Side-chain swaps in a nanobody modelled against GrpE

The target, GrpE from an Actinomycetota bacterium: MSEASDHDVDDAGDQARSAPSGDWDPEAFADSGMSESTVDEDLARERDEMRALAQRVQADFENYKKRVQRDQAEASDRGASLLVEQLLPVLDNFDLALLNLDDADDKVRKGVELVYADFVAVLERAGLERIPTDGQPFDPEVHEAVLHEPGDGDPTVVETMRSGYRLKGRVLRPAMVKVSG

The starting nanobody: QVQLQESGGGLVQAGGSLRLSCAASGRTFIIQSMGWFRQAPGKEREFVAAITRSGRSKYDADSVKGRFAISRDNAKNTVYLQMNSLKPEDTAVYYCAASDWPRWLISEALYKYWGQGTQVTVSS

Backbone model:
């Protein structure tokens, strides 16, 4: 069966449920000796049409699978971002705990630092990054100035009041900083 | 990314002084604190001193408090360790380390970048 230069058809017409049925009339000689020959040709055509339909359905299914996989990946990333945002207060509480341990025995402080390091390592494997602050030019895209002190020159970050973070390049929360300038 | 190079080590008699330097190069804007660690033969690496990038906060280990002073020169991206009143037990390889955290830290686990080390030997 040859036809038509690849009916690269088509979102269009396809035919019976979604596929055409033949409309011409091999039936023209249905009752005579051509009846068996016509039946064989009709069956072969019908088989070829079903094969083409099956191939199209398989291709559509593969495309659907790719789309679902992409949509699932995007939903998973959004879910991870929401979870990480909820964990930022825990990171803040570690910062406060370490401040309260400035005068503590070094063994105790080191123990808290090790737990914090493990927690940060997990988040970094998920794509978390801390926004650089001290010594940087003030950048309102990633810094929020909550304190100012007088200075000459362009605004520069001189102290971190609360850490800011990115996840996979997207800013989750700006750093709260003190600015000079 | 970030490279750290120590210098200033050497041999000195007990009671003497040395100044170690650590120059940072590469993407130095990500460094928010730096510290010194040391490792004597057969011993675990231990914290010596740390300083934040701003210089507003620093901390010295009890074993060196009053004898060692950490400082930094941001224009040169360099941290110094002034070591005075050296004792034979200060003999060690001294390592410079850097972190992206804007606090001094005593655990080596939070320092991401390390120098190769410089030998300090204090003879009696």

Both chains are numbered sequentially, with no antibody numbering scheme. The nanobody's CDR3 lies along a largely helical stretch of GrpE from Asp95 to Glu124 and reaches the strand residues Arg130 and Thr160. CDR1 and CDR2 meet the target loop from Pro132 to Gln136, and CDR2 also touches Asp106. All structures here are computer models, and all effects on binding are predicted from them, not measured. Each mutant is made from the running best, initially the starting nanobody, and compared with it.

The first mutant, R103S, shortens a CDR3 arginine that rests against target Leu99. The swap seems to diminish predicted affinity. Serine only grazes target Arg109, and the binder's Asp100 loses its backbone hydrogen bond to target Arg130. Serine is probably too short to cover the leucine.

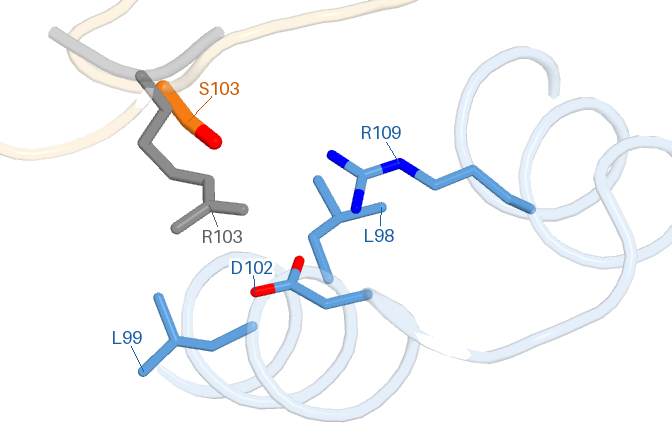
R103S beside target Leu99 and Arg109, with the old side chain gray, the new one orange and target residues blue. Dashes in these pictures mark polar contacts in a single prediction; the text follows the consensus of the predictions, so the two can differ.

R103Y puts an aromatic ring in place of the same arginine over Leu99. With it, the binder is predicted to underperform the running best. Tyrosine touches target Asp95 and Leu99, but the Asp100 backbone bond is again lost. Covering Leu99 appears insufficient, and arginine's charge may matter near the target's aspartates.

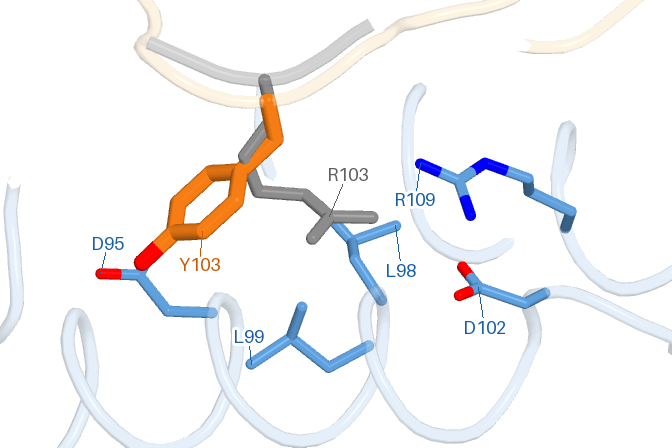
R103Y with target Asp95, Leu99 and Asp102.

R56Y + W104K + S107N replaces a CDR2 arginine near target Lys178, a tryptophan lying against target Asp102 and Arg109, and a serine whose backbone bonds to target Glu113. The modelled hold on the target becomes far looser. No reliable binding arrangement emerges, so there are no contacts from which to assign blame.

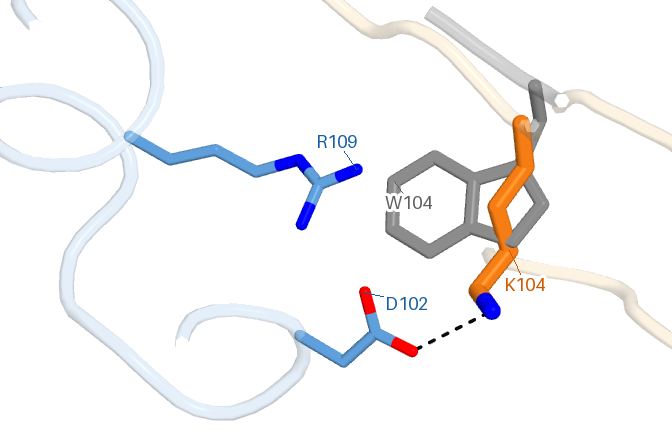
W104K with target Asp102 and Arg109.

F29W enlarges a CDR1 phenylalanine that leans on target Pro132 and bonds through its backbone to Gln136. No clear effect on affinity is expected, and the starting nanobody remains the running best. Tryptophan keeps the backbone bond but gives up the proline contact.

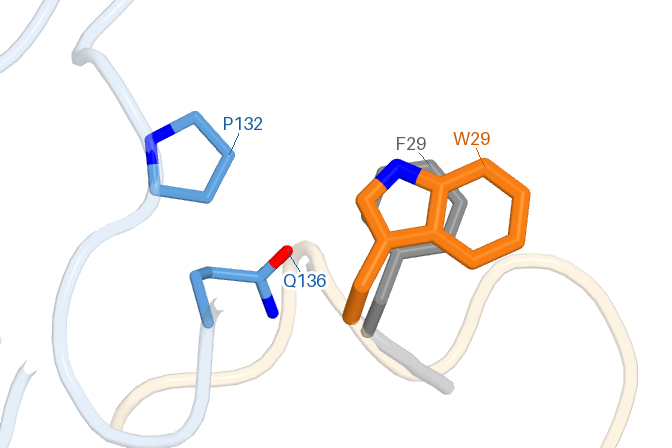
F29W with target Pro132 and Gln136.

W101F trims a CDR3 tryptophan set against target Asp95, Tyr116 and Arg130. Grafting it onto the running best improves the predicted grip, and it is carried forward. Phenylalanine retains all three partners and adds Leu98. The smaller, wholly nonpolar ring may settle more easily between the target's leucine and tyrosine.

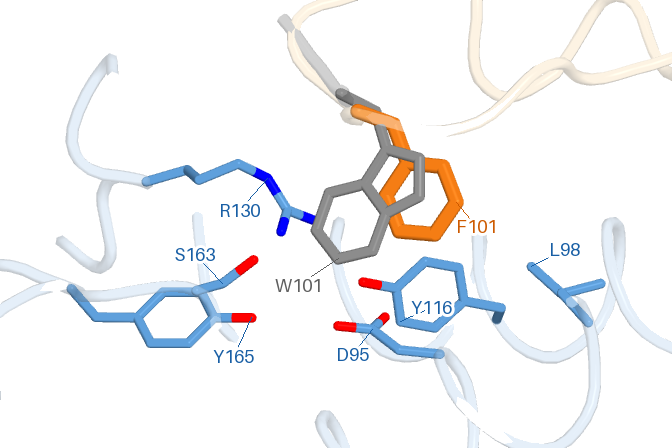
W101F among target Asp95, Leu98, Tyr116 and Arg130.

Q32N + R53W + W104Y alters all three CDRs. Gln32 hydrogen-bonds to target Thr133 and the Asp134 backbone, Arg53 bonds to that same backbone, and Trp104 lies against Asp102 and Arg109. Predicted binding goes up, and all three swaps join the running best. Asn32 bonds to the Asp134 side chain, Trp53 covers Asp134 and Gly135, and Tyr104 keeps the old contacts while adding a bond to the Asp102 backbone. Salt bridges also form from binder Asp100 to target Arg130 and from binder Arg103 to target Asp95. No single swap can be credited.

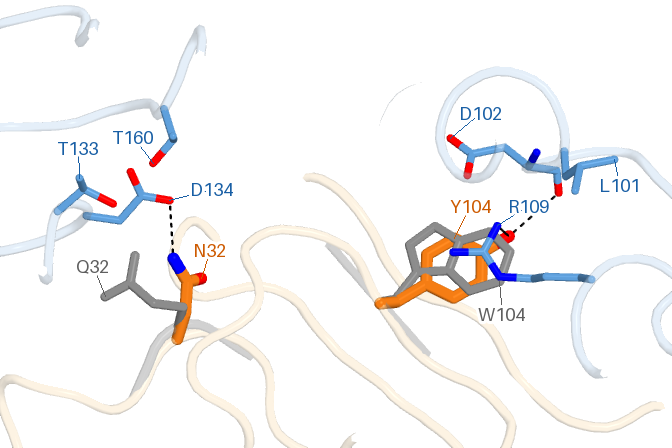
W104Y and Q32N with target Asp102, Arg109, Thr133 and Asp134.

R103K + Y104G + I106V changes the arginine bridging to Asp95, the tyrosine against Asp102 and Arg109, and an isoleucine nestled among target Asp106, Arg109 and Lys110. The combination seems to diminish predicted affinity sharply. Lys103 only brushes Leu99, Gly104 keeps just a backbone bond to Arg109, and Val106 touches Ala104 and Arg109 as the binder shifts. Together the smaller residues probably leave CDR3 too little contact surface.

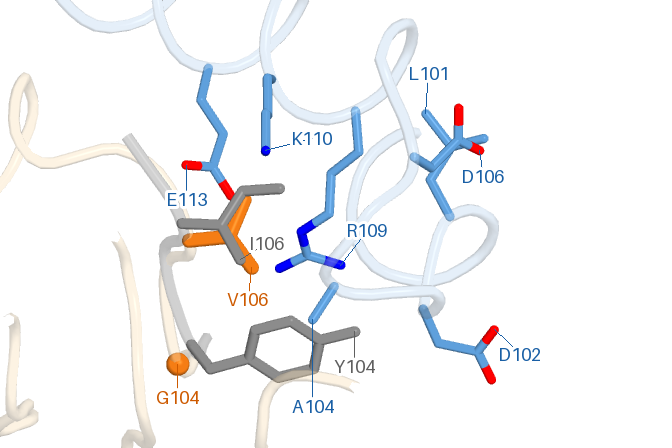
I106V and Y104G with target Asp102, Ala104, Asp106, Arg109 and Lys110.

D100Q + L105Y + I106H replaces the aspartate paired with Arg130, a leucine against Glu113, and Ile106, whose backbone also bonds to Glu113. This binder is predicted to fall far below the running best. Tyr105 adds target Leu98, but Gln100 forms no salt bridge and His106 touches only Arg109. The losses at 100 and 106 plausibly outweigh the added contact.

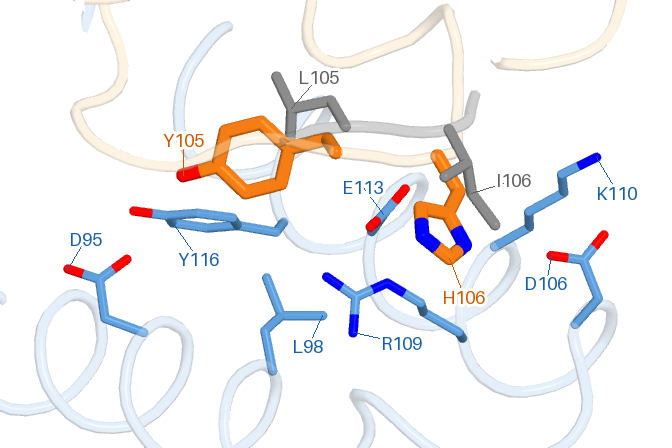
I106H and L105Y with target Leu98, Asp106, Arg109, Lys110 and Glu113.

F29W is now made in the updated running best, where Phe29 still meets Pro132 and Gln136. The modelled hold is looser. Tryptophan again loses Pro132, and this time the binder's salt bridges to Arg130 and Asp95 also disappear. A swap tolerated in one background can thus be costly in another, perhaps because there are new interactions to disturb.

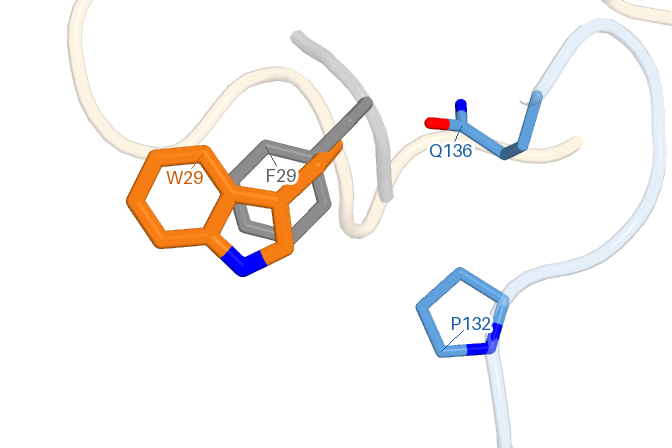
F29W in the updated binder, with target Pro132 and Gln136.

L105K puts a positive charge on the CDR3 position that touches target Glu113. The expected effect on affinity is beneficial, and the swap is kept. Lysine lies along both Leu98 and Glu113, while binder Phe101 releases Asp95 and Leu98 and Arg103 loses its bridge to Asp95. A long, positively tipped chain may suit this partly greasy, partly acidic patch, although it forms no salt bridge and the contacts do not fully explain the gain.

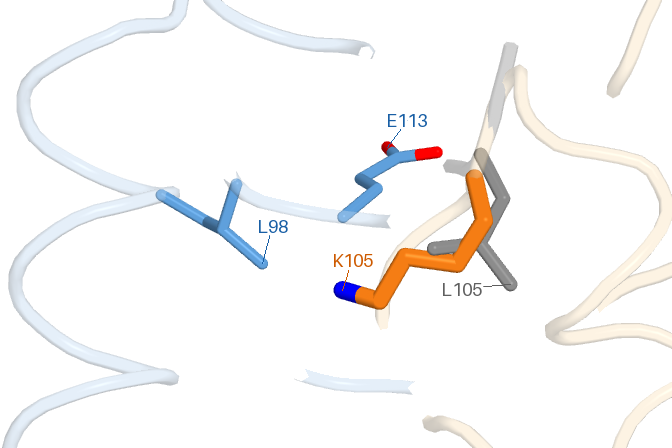
L105K with target Leu98 and Glu113.

Y104K + I106R + L110Y replaces the tyrosine on Arg109, the isoleucine among Asp106, Arg109 and Lys110, and a leucine against target Glu113 and Ala117. Grafting these onto the running best greatly loosens its predicted grip. The binder moves, with Lys104 pairing with Asp102 and Tyr110 reaching Leu98, Glu113 and Tyr116, while Arg106 finds no stable partner. Repulsion between that arginine and the target's Arg109 and Lys110 is one possible cause.

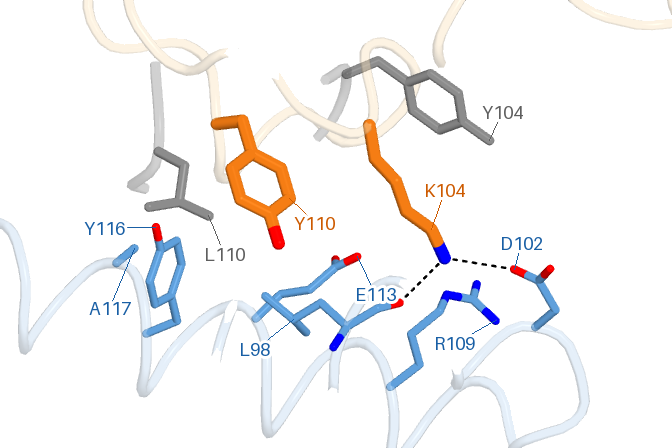
L110Y and Y104K with target Leu98, Asp102, Arg109, Glu113 and Tyr116.

Y59R replaces a CDR2 tyrosine that hydrogen-bonds to target Asp106. Predicted binding is about flat, and the running best stands. Arginine forms a salt bridge with Asp106 and bonds to the backbone of target Asp102 and Ala104. However, it sits near Arg109, and binder Asp62 comes close to Asp106, so like charges may cancel the gains.

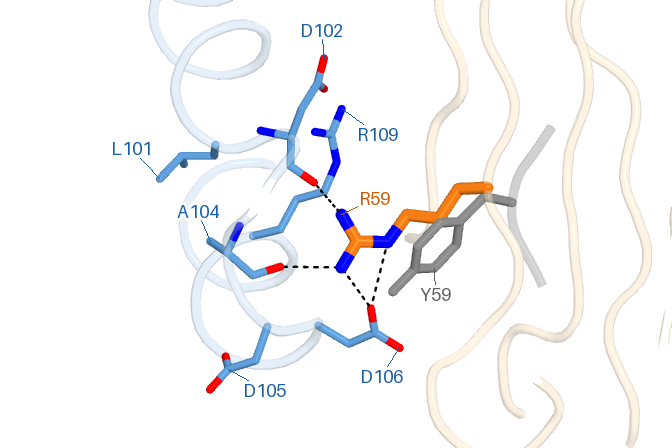
Y59R with target Asp102, Ala104, Asp106 and Arg109.

I30V + R56A + I106N alters two residues that only skim target Pro132 and Val158, along with the closely fitted Ile106. The set seems to reduce predicted affinity greatly. Val30 and Ala56 remain marginal, Asn106 makes only a hydrogen bond to Arg109, and the binder shifts, pulling Tyr59 off Asp106. Losing the isoleucine is the likeliest cause, though it is never swapped alone.

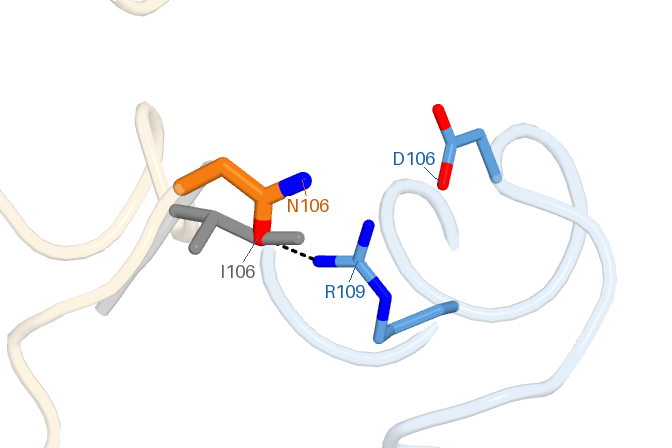
I106N with target Asp106 and Arg109, the old binder overlaid on the new pose.

L110I moves a single methyl branch in the leucine against Glu113 and Ala117. With it in place, the binder is predicted to underperform the running best by a wide margin. Isoleucine loses both partners and only grazes Leu98. The binder shifts, and its Tyr59 and Asp100 lose contact with Asp106 and Arg130. Branching next to the backbone probably fits poorly against this helix.

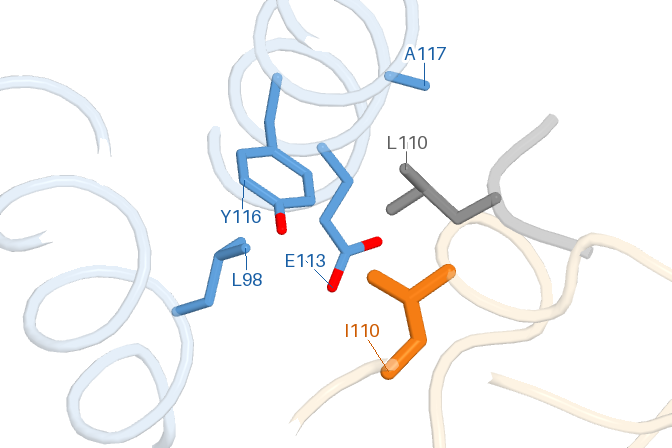
L110I with target Leu98, Glu113, Tyr116 and Ala117.

N32Y enlarges the CDR1 asparagine that sits against target Asp134. The modelled hold is much looser. Tyrosine makes no lasting contact, and binder Phe29 and Asp100 come away from Pro132 and Arg130. The ring is probably too bulky for the space beside this target loop.

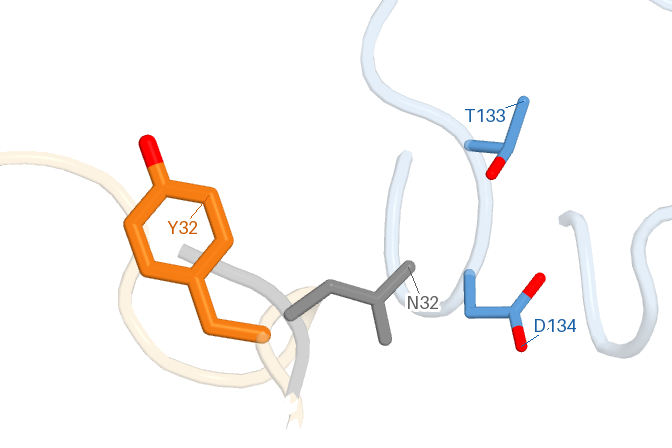
N32Y with target Thr133 and Asp134.

D100G removes an aspartate that pairs with target Arg130 but also lies near the like-charged Glu124. The expected effect on affinity is strongly detrimental. Glycine offers Arg130 only a backbone bond, and binder Ser107 loses a hydrogen bond to Glu113. The salt bridge appears to be worth more than relief from repulsion, and glycine may also make CDR3 too flexible.

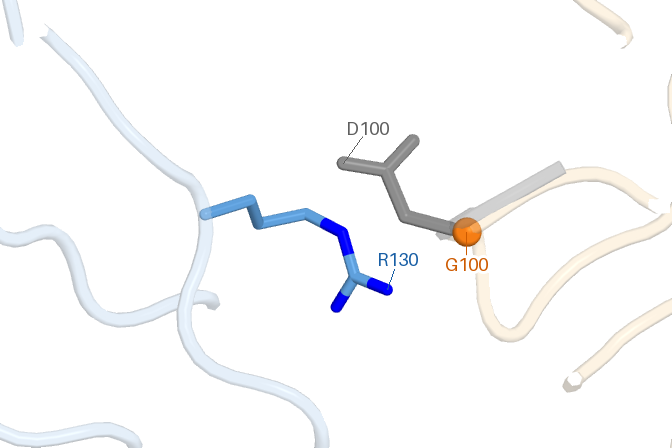
D100G with target Arg130.

The best design overall carries Q32N + R53W + W101F + W104Y + L105K. It has a confidently modelled interface and is predicted to bind far better than the starting nanobody.

Its sequence is: QVQLQESGGGLVQAGGSLRLSCAASGRTFIINSMGWFRQAPGKEREFVAAITWSGRSKYDADSVKGRFAISRDNAKNTVYLQMNSLKPEDTAVYYCAASDFPRYKISEALYKYWGQGTQVTVSS

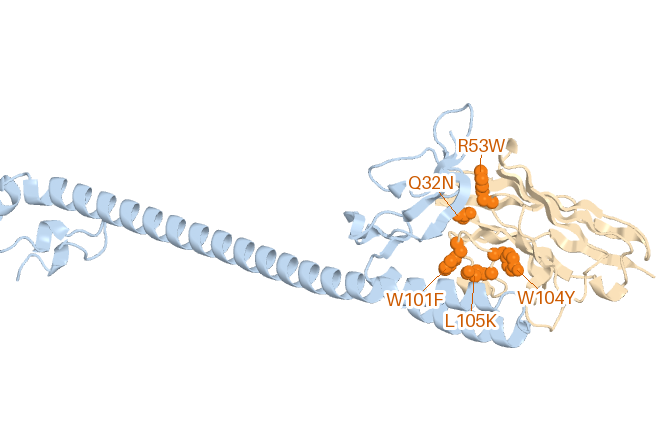
The final complex, with the target pale blue, the binder pale orange and the changed side chains as orange spheres.

The predictions favor a binder whose CDR3 matches both the charges and the small nonpolar patches of this GrpE surface. Single swaps support aspartate at 100 for target Arg130, phenylalanine at 101 against Tyr116, arginine at 103 across Leu99 and near Asp102, lysine at 105 along Leu98 and Glu113, and leucine at 110 against Glu113 and Ala117. Combined swaps suggest, less firmly, an aromatic residue at 104 beside Arg109 and isoleucine at 106 among Asp106, Arg109 and Lys110. Binder Ser107 and Lys112 add polar links to Glu113 and Glu124.

At the target's Pro132 to Gln136 loop, the models favor phenylalanine at 29 and a modest polar residue at 32, with tryptophan at 53 as part of a successful combination. Position 59 accepts tyrosine or arginine facing Asp106. The predictions argue against larger rings at 29 and 32, uncharged residues at 100 and 103, isoleucine at 110, and combinations that give up the ring at 104 or the isoleucine at 106.